User: The target is a NIF family HAD-type phosphatase from Gammaproteobacteria.

Target sequence: MNSNKLKSSYEFSIAPNSVLALDLEGTLISNAMSQIPRPNLHPFLTNCKQAFQRIVIFTAINEERFRKIAILLSDEGAAPEWFKDLEYINWSGEHKDLNFIPNSNMSRTILVDDRVEYIQPSQIDYWLYIPEFAPPYPGADNELNLLWEKLLKRHSDLMK

Starting minibinder: MKLSKEAQETLEGYKQEDKGRIERAKIRYEFFTKGMSEEEKAIKLAELNEQIAAVREYYKQQMEQFLARVKEEQAKQ

Expert: All structures and binding outcomes here are computed predictions, with no experiment behind them.

User: With the starting design as the template, is the binder mutant p.Phe32Leu worse at binding?

Expert: Yes, it is predicted to be far worse. Phe32, on the binder's first helix, packs against the target's Val116 and Tyr129, whereas the mutant has no reliable docked position. Leucine is also hydrophobic, but probably cannot replace the broad, flat ring. Phe32 stays.

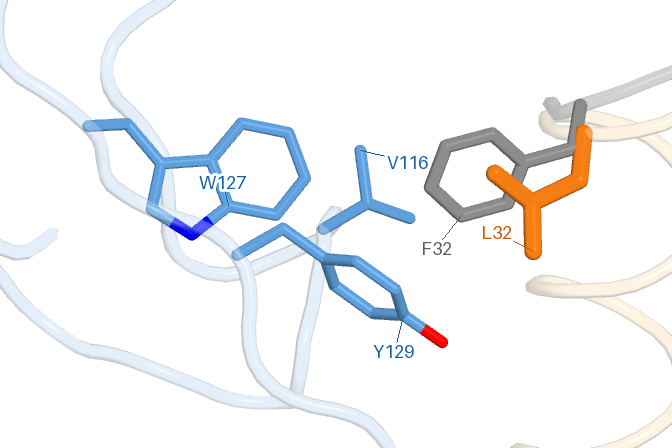
The p.Phe32Leu swap near the target's Val116, Trp127 and Tyr129, with the old side chain gray, the new one orange and target residues blue. In every panel, a dashed line is a polar contact in that particular model; only those that persist from model to model count as bonds in the text.

User: Should I expect p.Glu17Ile to leave binding intact or change it?

Expert: Expect a large change for the worse. Glu17, also on the first helix, only grazes the target's loop residues Asn31 and Met33, yet with isoleucine the binder's placement becomes uncertain. Such light contacts don't explain so large a loss.

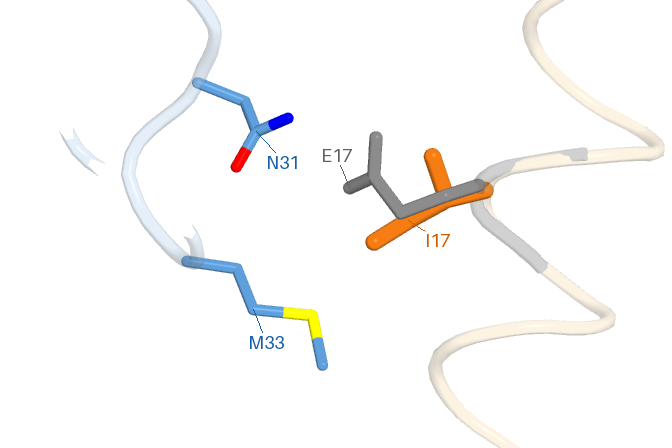
The p.Glu17Ile swap, overlaid on the template's pose, beside the target's Asn31 and Met33.

User: What would p.Arg21Ile together with p.Phe31Leu do to binding strength, if anything?

Expert: The prediction is a severe weakening, with no dependable pose. In the template's first helix, Arg21 hydrogen-bonds to the target's Tyr137 and the backbone of Ser30 and Phe133, forms a salt bridge with Glu132, and packs on Pro135 and Tyr137. Binder Phe31 rests on the target's Val116 and Trp127. The pair removes both polar bonding and a ring, so this mutant cannot single out either swap.

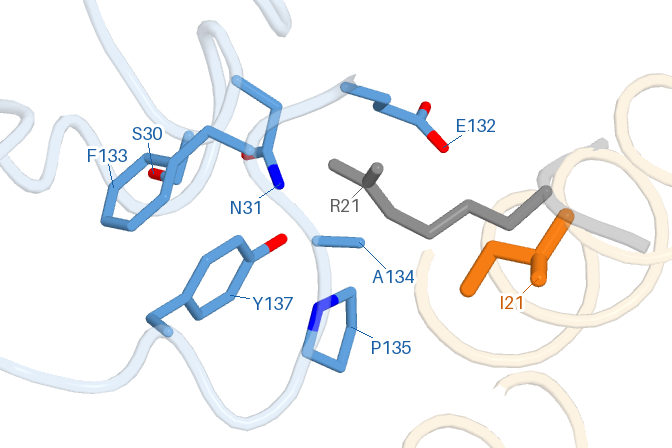
The p.Arg21Ile swap, overlaid on the template's pose, near the target's Ser30, Glu132, Phe133, Pro135 and Tyr137.

User: Does p.Arg24Val weaken or strengthen binding?

Expert: It sharply weakens predicted binding. Arg24, on the first helix, makes a salt bridge to the target's Glu132 and lies against its Arg115, despite their like charges. Valine yields no convincing complex. Relieving that repulsion seems a poor trade for the lost reach and salt bridge.

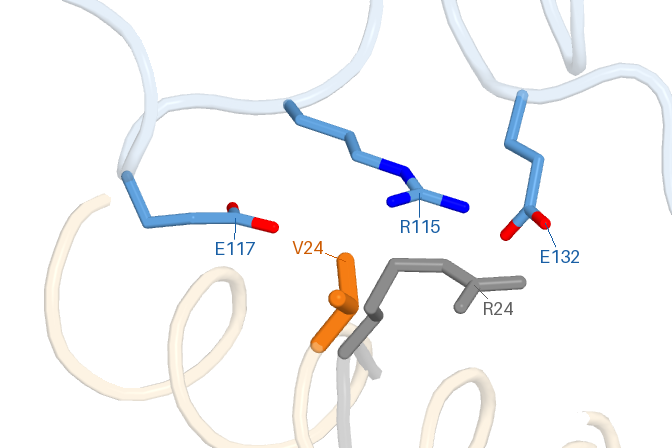
The p.Arg24Val swap with the target's Arg115, Glu117 and Glu132.

User: Does p.Arg24Tyr bind worse than the template?

Expert: Yes, much worse in the prediction, again without a trustworthy pose. Tyrosine is large and can hydrogen-bond, but it has no positive charge to offer the target's Glu132. Bulk alone is apparently not enough, and the binder keeps Arg24.

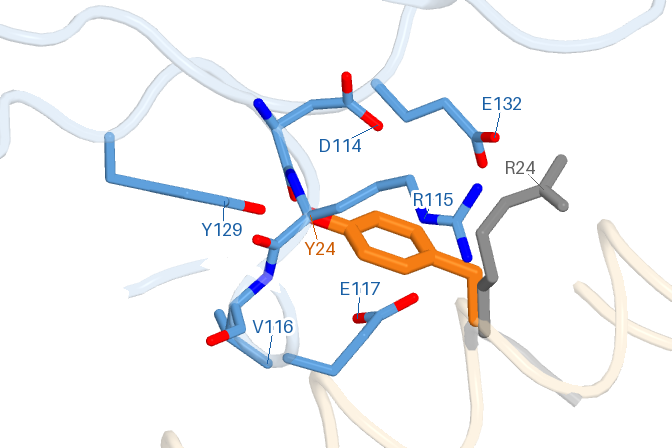
The p.Arg24Tyr swap, overlaid on the template's pose, near the target's Arg115, Tyr129 and Glu132.

User: Will p.Ile27Ala change binding or leave it as it is?

Expert: It changes predicted binding greatly, for the better. Ile27, on the first helix, brushes the target's Val116 and Glu117, while alanine brushes only Val116. Elsewhere, binder Glu17 gains a hydrogen bond to the target's Asn31. A small, helix-favoring residue may let the helix seat more comfortably. This mutant becomes the template.

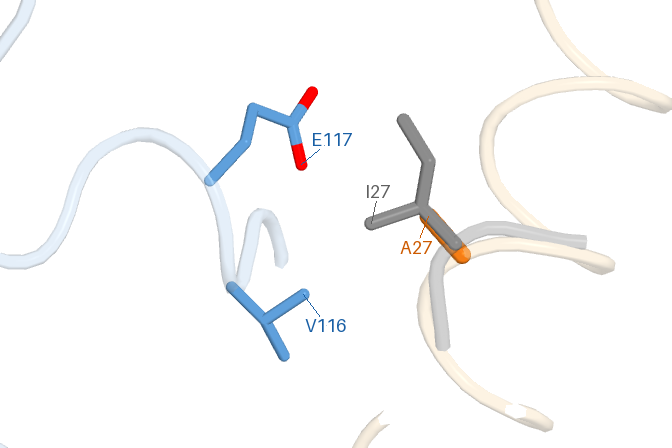
The p.Ile27Ala swap next to the target's Val116 and Glu117.

User: What effect would you expect from combining p.Arg24Tyr and p.Ala27Met?

Expert: I would expect far weaker binding, and no pose is well supported. The binder gives up the Arg24 salt bridge to the target's Glu132 and puts a long side chain where alanine just reaches the target's Val116. The tyrosine swap was already very damaging alone, so methionine's share is unknown. Neither is kept.

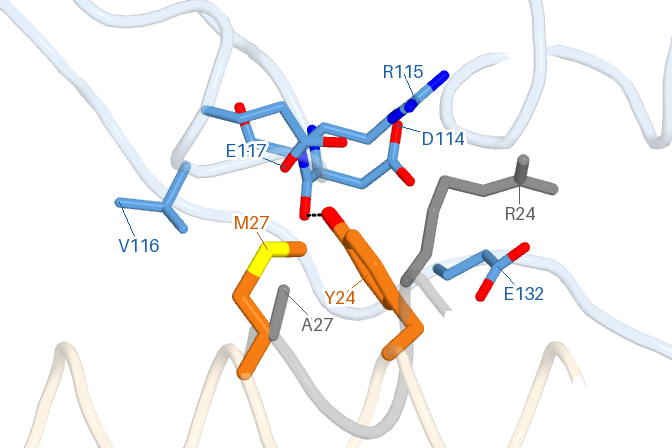
The p.Arg24Tyr and p.Ala27Met swaps near the target's Arg115, Val116, Glu117 and Glu132.

User: Is binding stronger or weaker with p.Glu17Asn?

Expert: It is computed to be much weaker. Template Glu17 hydrogen-bonds to the target's Asn31. The mutant docks differently, with Asn17 packing against and hydrogen-bonding to the target's Glu76 instead. As with isoleucine, a shorter, uncharged side chain fares badly, suggesting that glutamate's length or charge helps hold the original pose.

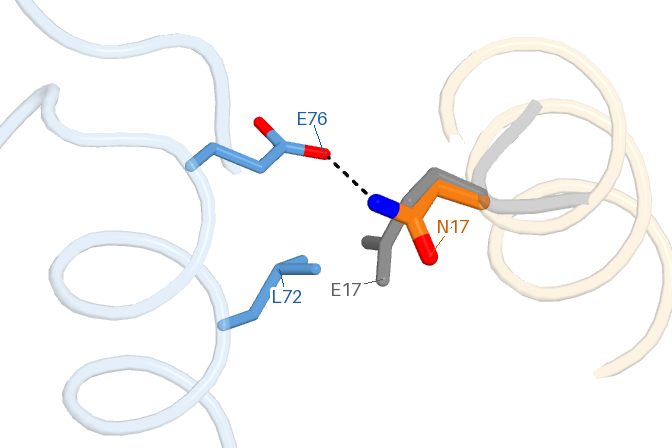
The p.Glu17Asn swap near the target's Leu72 and Glu76, with the old binder overlaid on the mutant's pose.

User: Is the p.Arg21Tyr mutant a poorer binder than the template?

Expert: No, it is predicted to be better. Arginine's hydrogen bonds and salt bridge go, as does its packing on the target's Pro135 and Tyr137, leaving tyrosine lying against Glu132 and Ala134. Binder Phe31 now also reaches the target's Ile124. Binder Glu17 trades its hydrogen bond to Asn31 for packing and sits near the target's like-charged Glu25, while binder Arg28 stops packing on Glu132.

The contacts don't fully explain the gain, though a ring may cover this loop at less cost than a flexible, charged side chain that must shed water. Tyr21 joins Ala27 in the template.

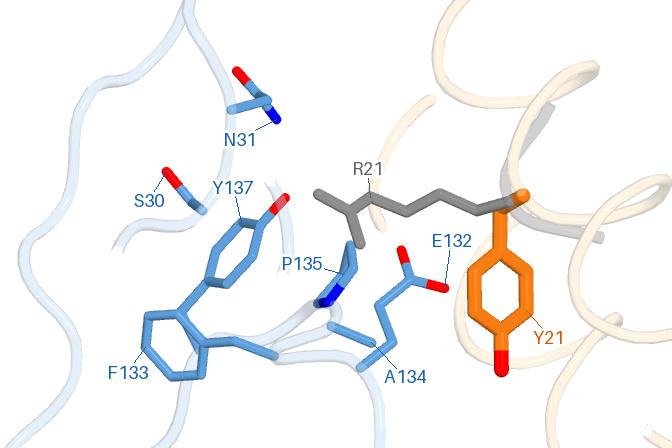
The p.Arg21Tyr swap near the target's Ser30, Glu132, Ala134, Pro135 and Tyr137.

User: Does p.Phe31Tyr leave binding intact, or alter it?

Expert: It leaves predicted binding about the same. Binder Phe31 packs against the target's Val116, Ile124 and Trp127, and tyrosine keeps Val116 and Trp127. The shared aromatic ring seems to do the essential work. With no clear gain, the template retains phenylalanine.

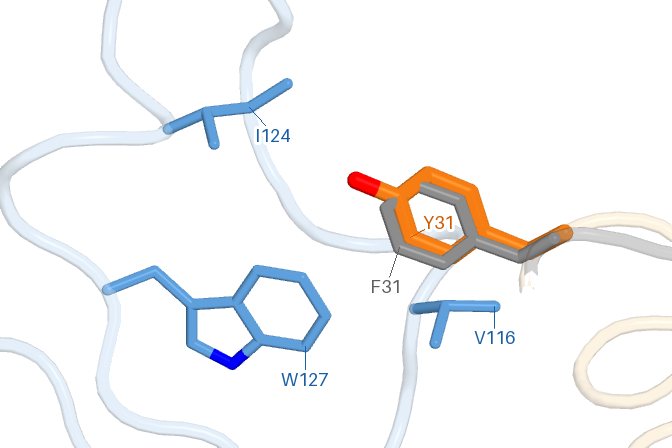
The p.Phe31Tyr swap with the target's Val116, Ile124 and Trp127.

User: What, if anything, would p.Thr10Gly do to binding strength?

Expert: Probably nothing much, by the prediction. Thr10, early in the first helix, only skims the target's Met33. Glycine makes no lasting contact, and binder Glu17 stops packing on the target's Asn31. Both contacts appear dispensable here, but the template is unchanged.

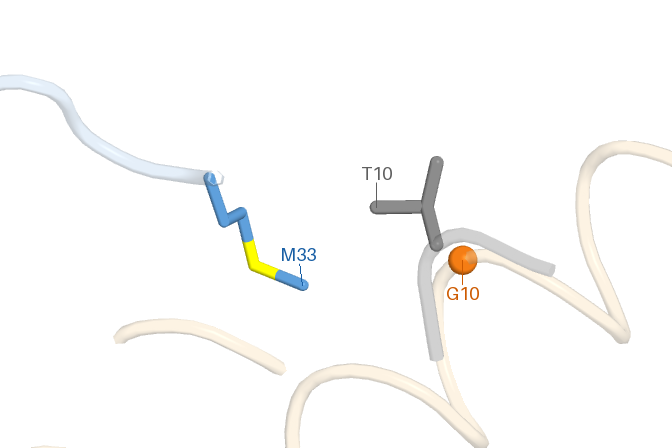
The p.Thr10Gly swap beside the target's Met33.

User: Does p.Phe31Leu on its own strengthen or weaken binding?

Expert: It weakens modelled binding a great deal. Leucine keeps the target's Val116 but loses Ile124 and Trp127, and binder Arg28 and Phe32 both come away from Val116. The ring thus seems to support its neighbors' packing too. This swap might have been enough to account for the earlier double mutant's decline.

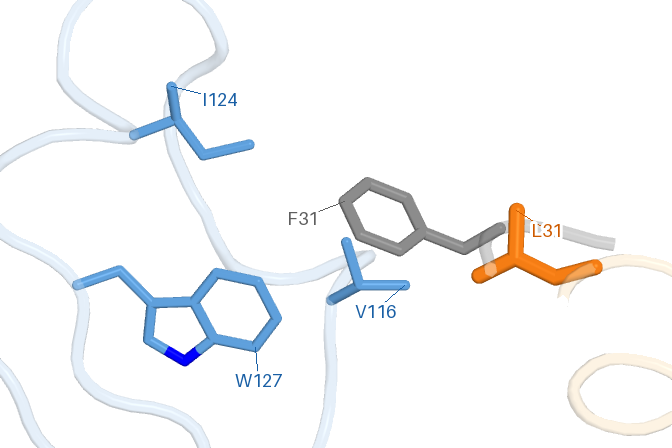
The p.Phe31Leu swap with the target's Val116, Ile124 and Trp127.

User: Is p.Arg24Leu worse at binding than the template?

Expert: Yes, it is predicted to be far worse, with no credible docking. Arg24 here packs on the target's Arg115 and Glu132 and pairs with the latter's charge. Leucine suits a helix but, like valine and tyrosine, cannot form a salt bridge, which points to that bond as the common loss.

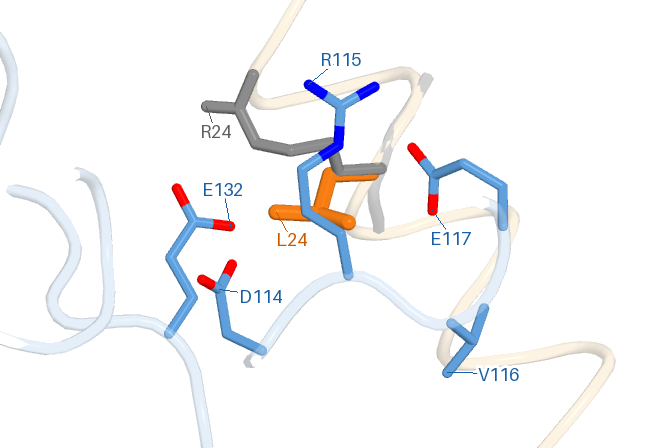
The p.Arg24Leu swap, overlaid on the template's pose, near the target's Arg115, Val116 and Glu132.

User: Should I expect binding to hold steady or shift with p.Phe31Met?

Expert: Expect a shift for the worse, though a milder one than with leucine. Methionine reaches the target's Val116 and Trp127 but misses Ile124. Tyrosine touches the same residues without a penalty, so the difference probably lies in how a rigid, flat ring fits compared with a flexible chain.

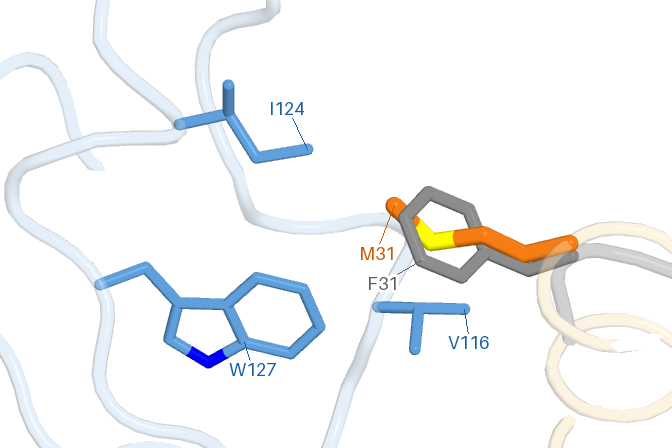
The p.Phe31Met swap with the target's Val116, Ile124 and Trp127.

User: How would p.Tyr21Pro plus p.Phe31Leu affect binding strength?

Expert: They are predicted to weaken it greatly, leaving the pose unresolved. The template's rings at these positions cover the target's Glu132 and Ala134, and its Val116, Ile124 and Trp127, respectively. Proline tends to disrupt helices, but the leucine swap is very harmful by itself, so proline's effect cannot be separated.

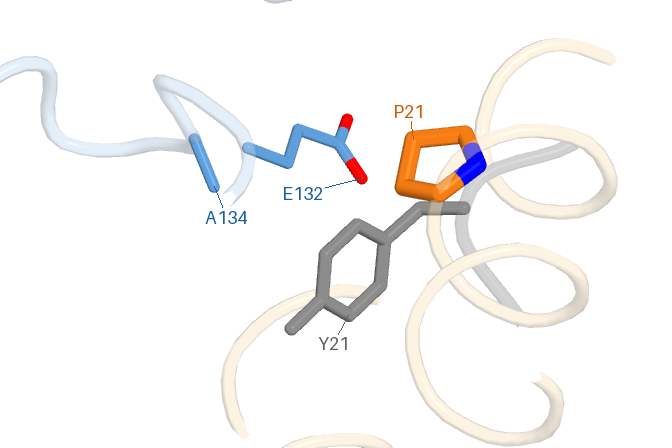
The p.Tyr21Pro swap, overlaid on the template's pose, beside the target's Glu132 and Ala134.

User: Does p.Phe31Gly make binding weaker or stronger?

Expert: Far weaker, according to the prediction, and the binder finds no secure position. Glycine leaves no side chain to cover the target's Val116, Ile124 and Trp127, and it may also loosen the helix. The template keeps Phe31.

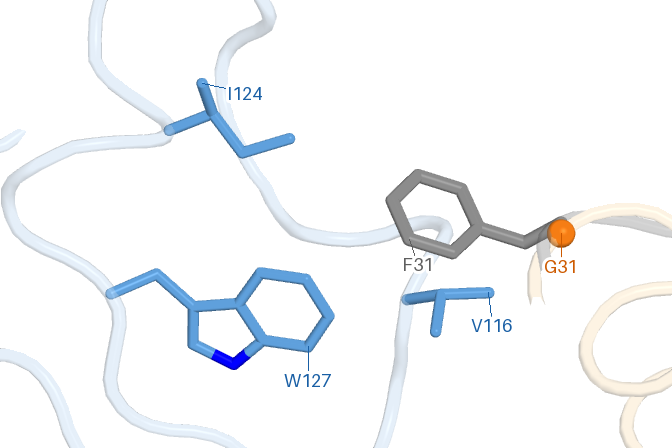
The p.Phe31Gly swap, overlaid on the template's pose, near the target's Val116, Ile124 and Trp127.

User: Is the mutant with p.Tyr21Ile and p.Phe31Gln worse than the template?

Expert: Yes, its computed binding is much worse, and no docking is convincing. Isoleucine replaces the ring lying on the target's Glu132 and Ala134, while glutamine brings a polar amide to the hydrophobic patch around the target's Trp127. Either could hurt, and neither is isolated here.

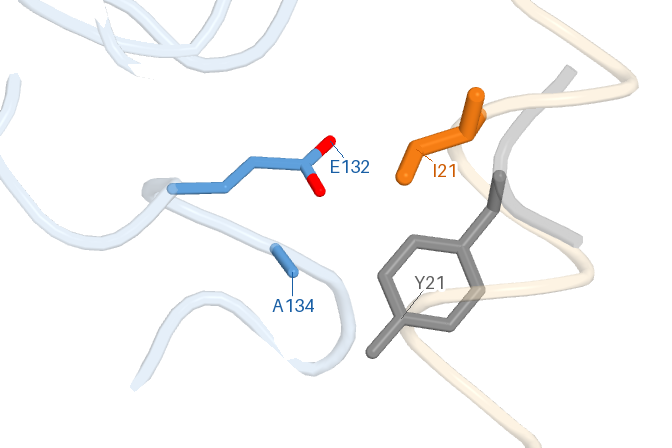
The p.Tyr21Ile swap beside the target's Glu132 and Ala134.

User: Would p.Gln51Lys with p.Phe66Val preserve binding or change it?

Expert: They change it for the better in the prediction. Both sit on the binder's second helix. Gln51 lightly touches the target's Pro135, while Lys51 has no persistent target contact, and neither residue at position 66 has one. Binder Arg28 regains its packing on the target's Glu132. The benefit may be indirect, and it can't be assigned to either swap. Both enter the template.

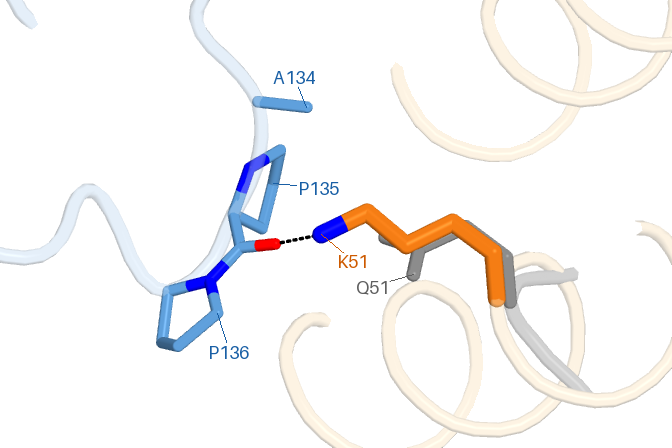
The p.Gln51Lys swap near the target's Ala134, Pro135 and Pro136.

User: What would you expect p.Phe32Tyr to do to binding?

Expert: I would expect it to weaken binding considerably. Tyrosine keeps the target's Tyr129 but loses Val116, and binder Arg28 no longer packs on the target's Val116, Tyr129 or Glu132. An added hydroxyl, tolerated at position 31, seems to upset the fit here. Since leucine also fares badly, this site appears sensitive to exact shape, and Phe32 stays.

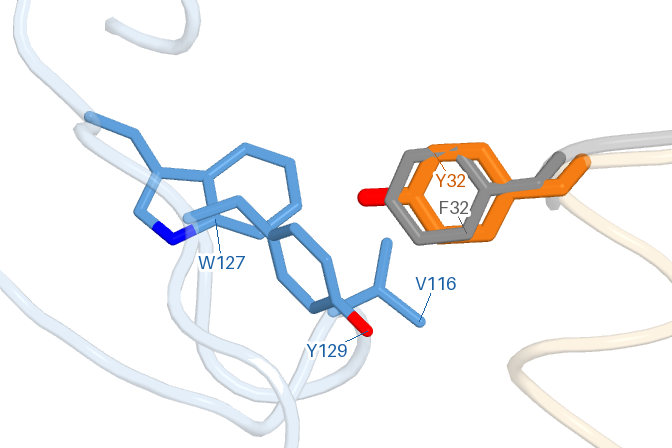
The p.Phe32Tyr swap with the target's Val116, Trp127 and Tyr129.

User: Which design is best overall?

Expert: The one carrying p.Arg21Tyr, p.Ile27Ala, p.Gln51Lys and p.Phe66Val. It is predicted to bind far better than the starting design, and its interface is modelled with confidence.

Its sequence is: MKLSKEAQETLEGYKQEDKGYIERAKARYEFFTKGMSEEEKAIKLAELNEKIAAVREYYKQQMEQVLARVKEEQAKQ

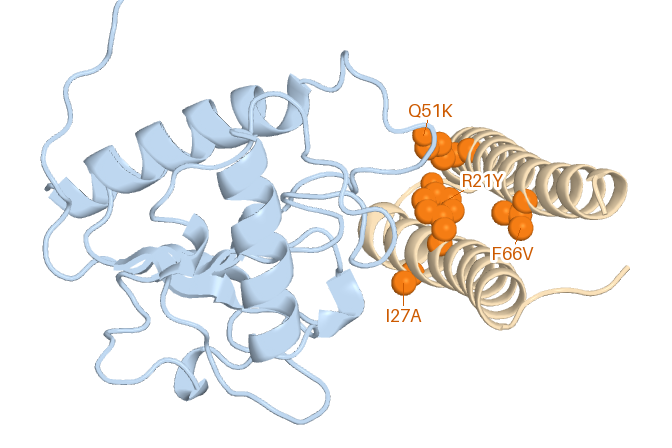
The whole final complex, with the target pale blue, the binder pale orange and side chains that differ from the start as orange spheres.

User: What does this target want from a binder?

Expert: The predictions favor a first helix that combines aromatic packing with well-placed charges. Binder position 31 needs a ring, phenylalanine or tyrosine, against the target's Val116 and Trp127. Position 32 favors phenylalanine against Val116 and Tyr129. Arg24 supplies a salt bridge to the target's Glu132, as does Arg28, which is never swapped. Tyrosine is preferred to arginine at 21, alanine to isoleucine at 27, and glutamate does best at 17, beside the target's Asn31.

On the second helix, binder Val55, Tyr58 and Tyr59 cover the target's loop from Pro135 to Tyr137, while Tyr14 on the first helix rests on the target's Met33. These positions are untested. Thr10 appears less important, and Lys51 and Val66 are supported only as a pair.

The predictions argue against non-aromatic residues at 31, leucine or tyrosine at 32, uncharged replacements for Arg24, and isoleucine or asparagine at 17.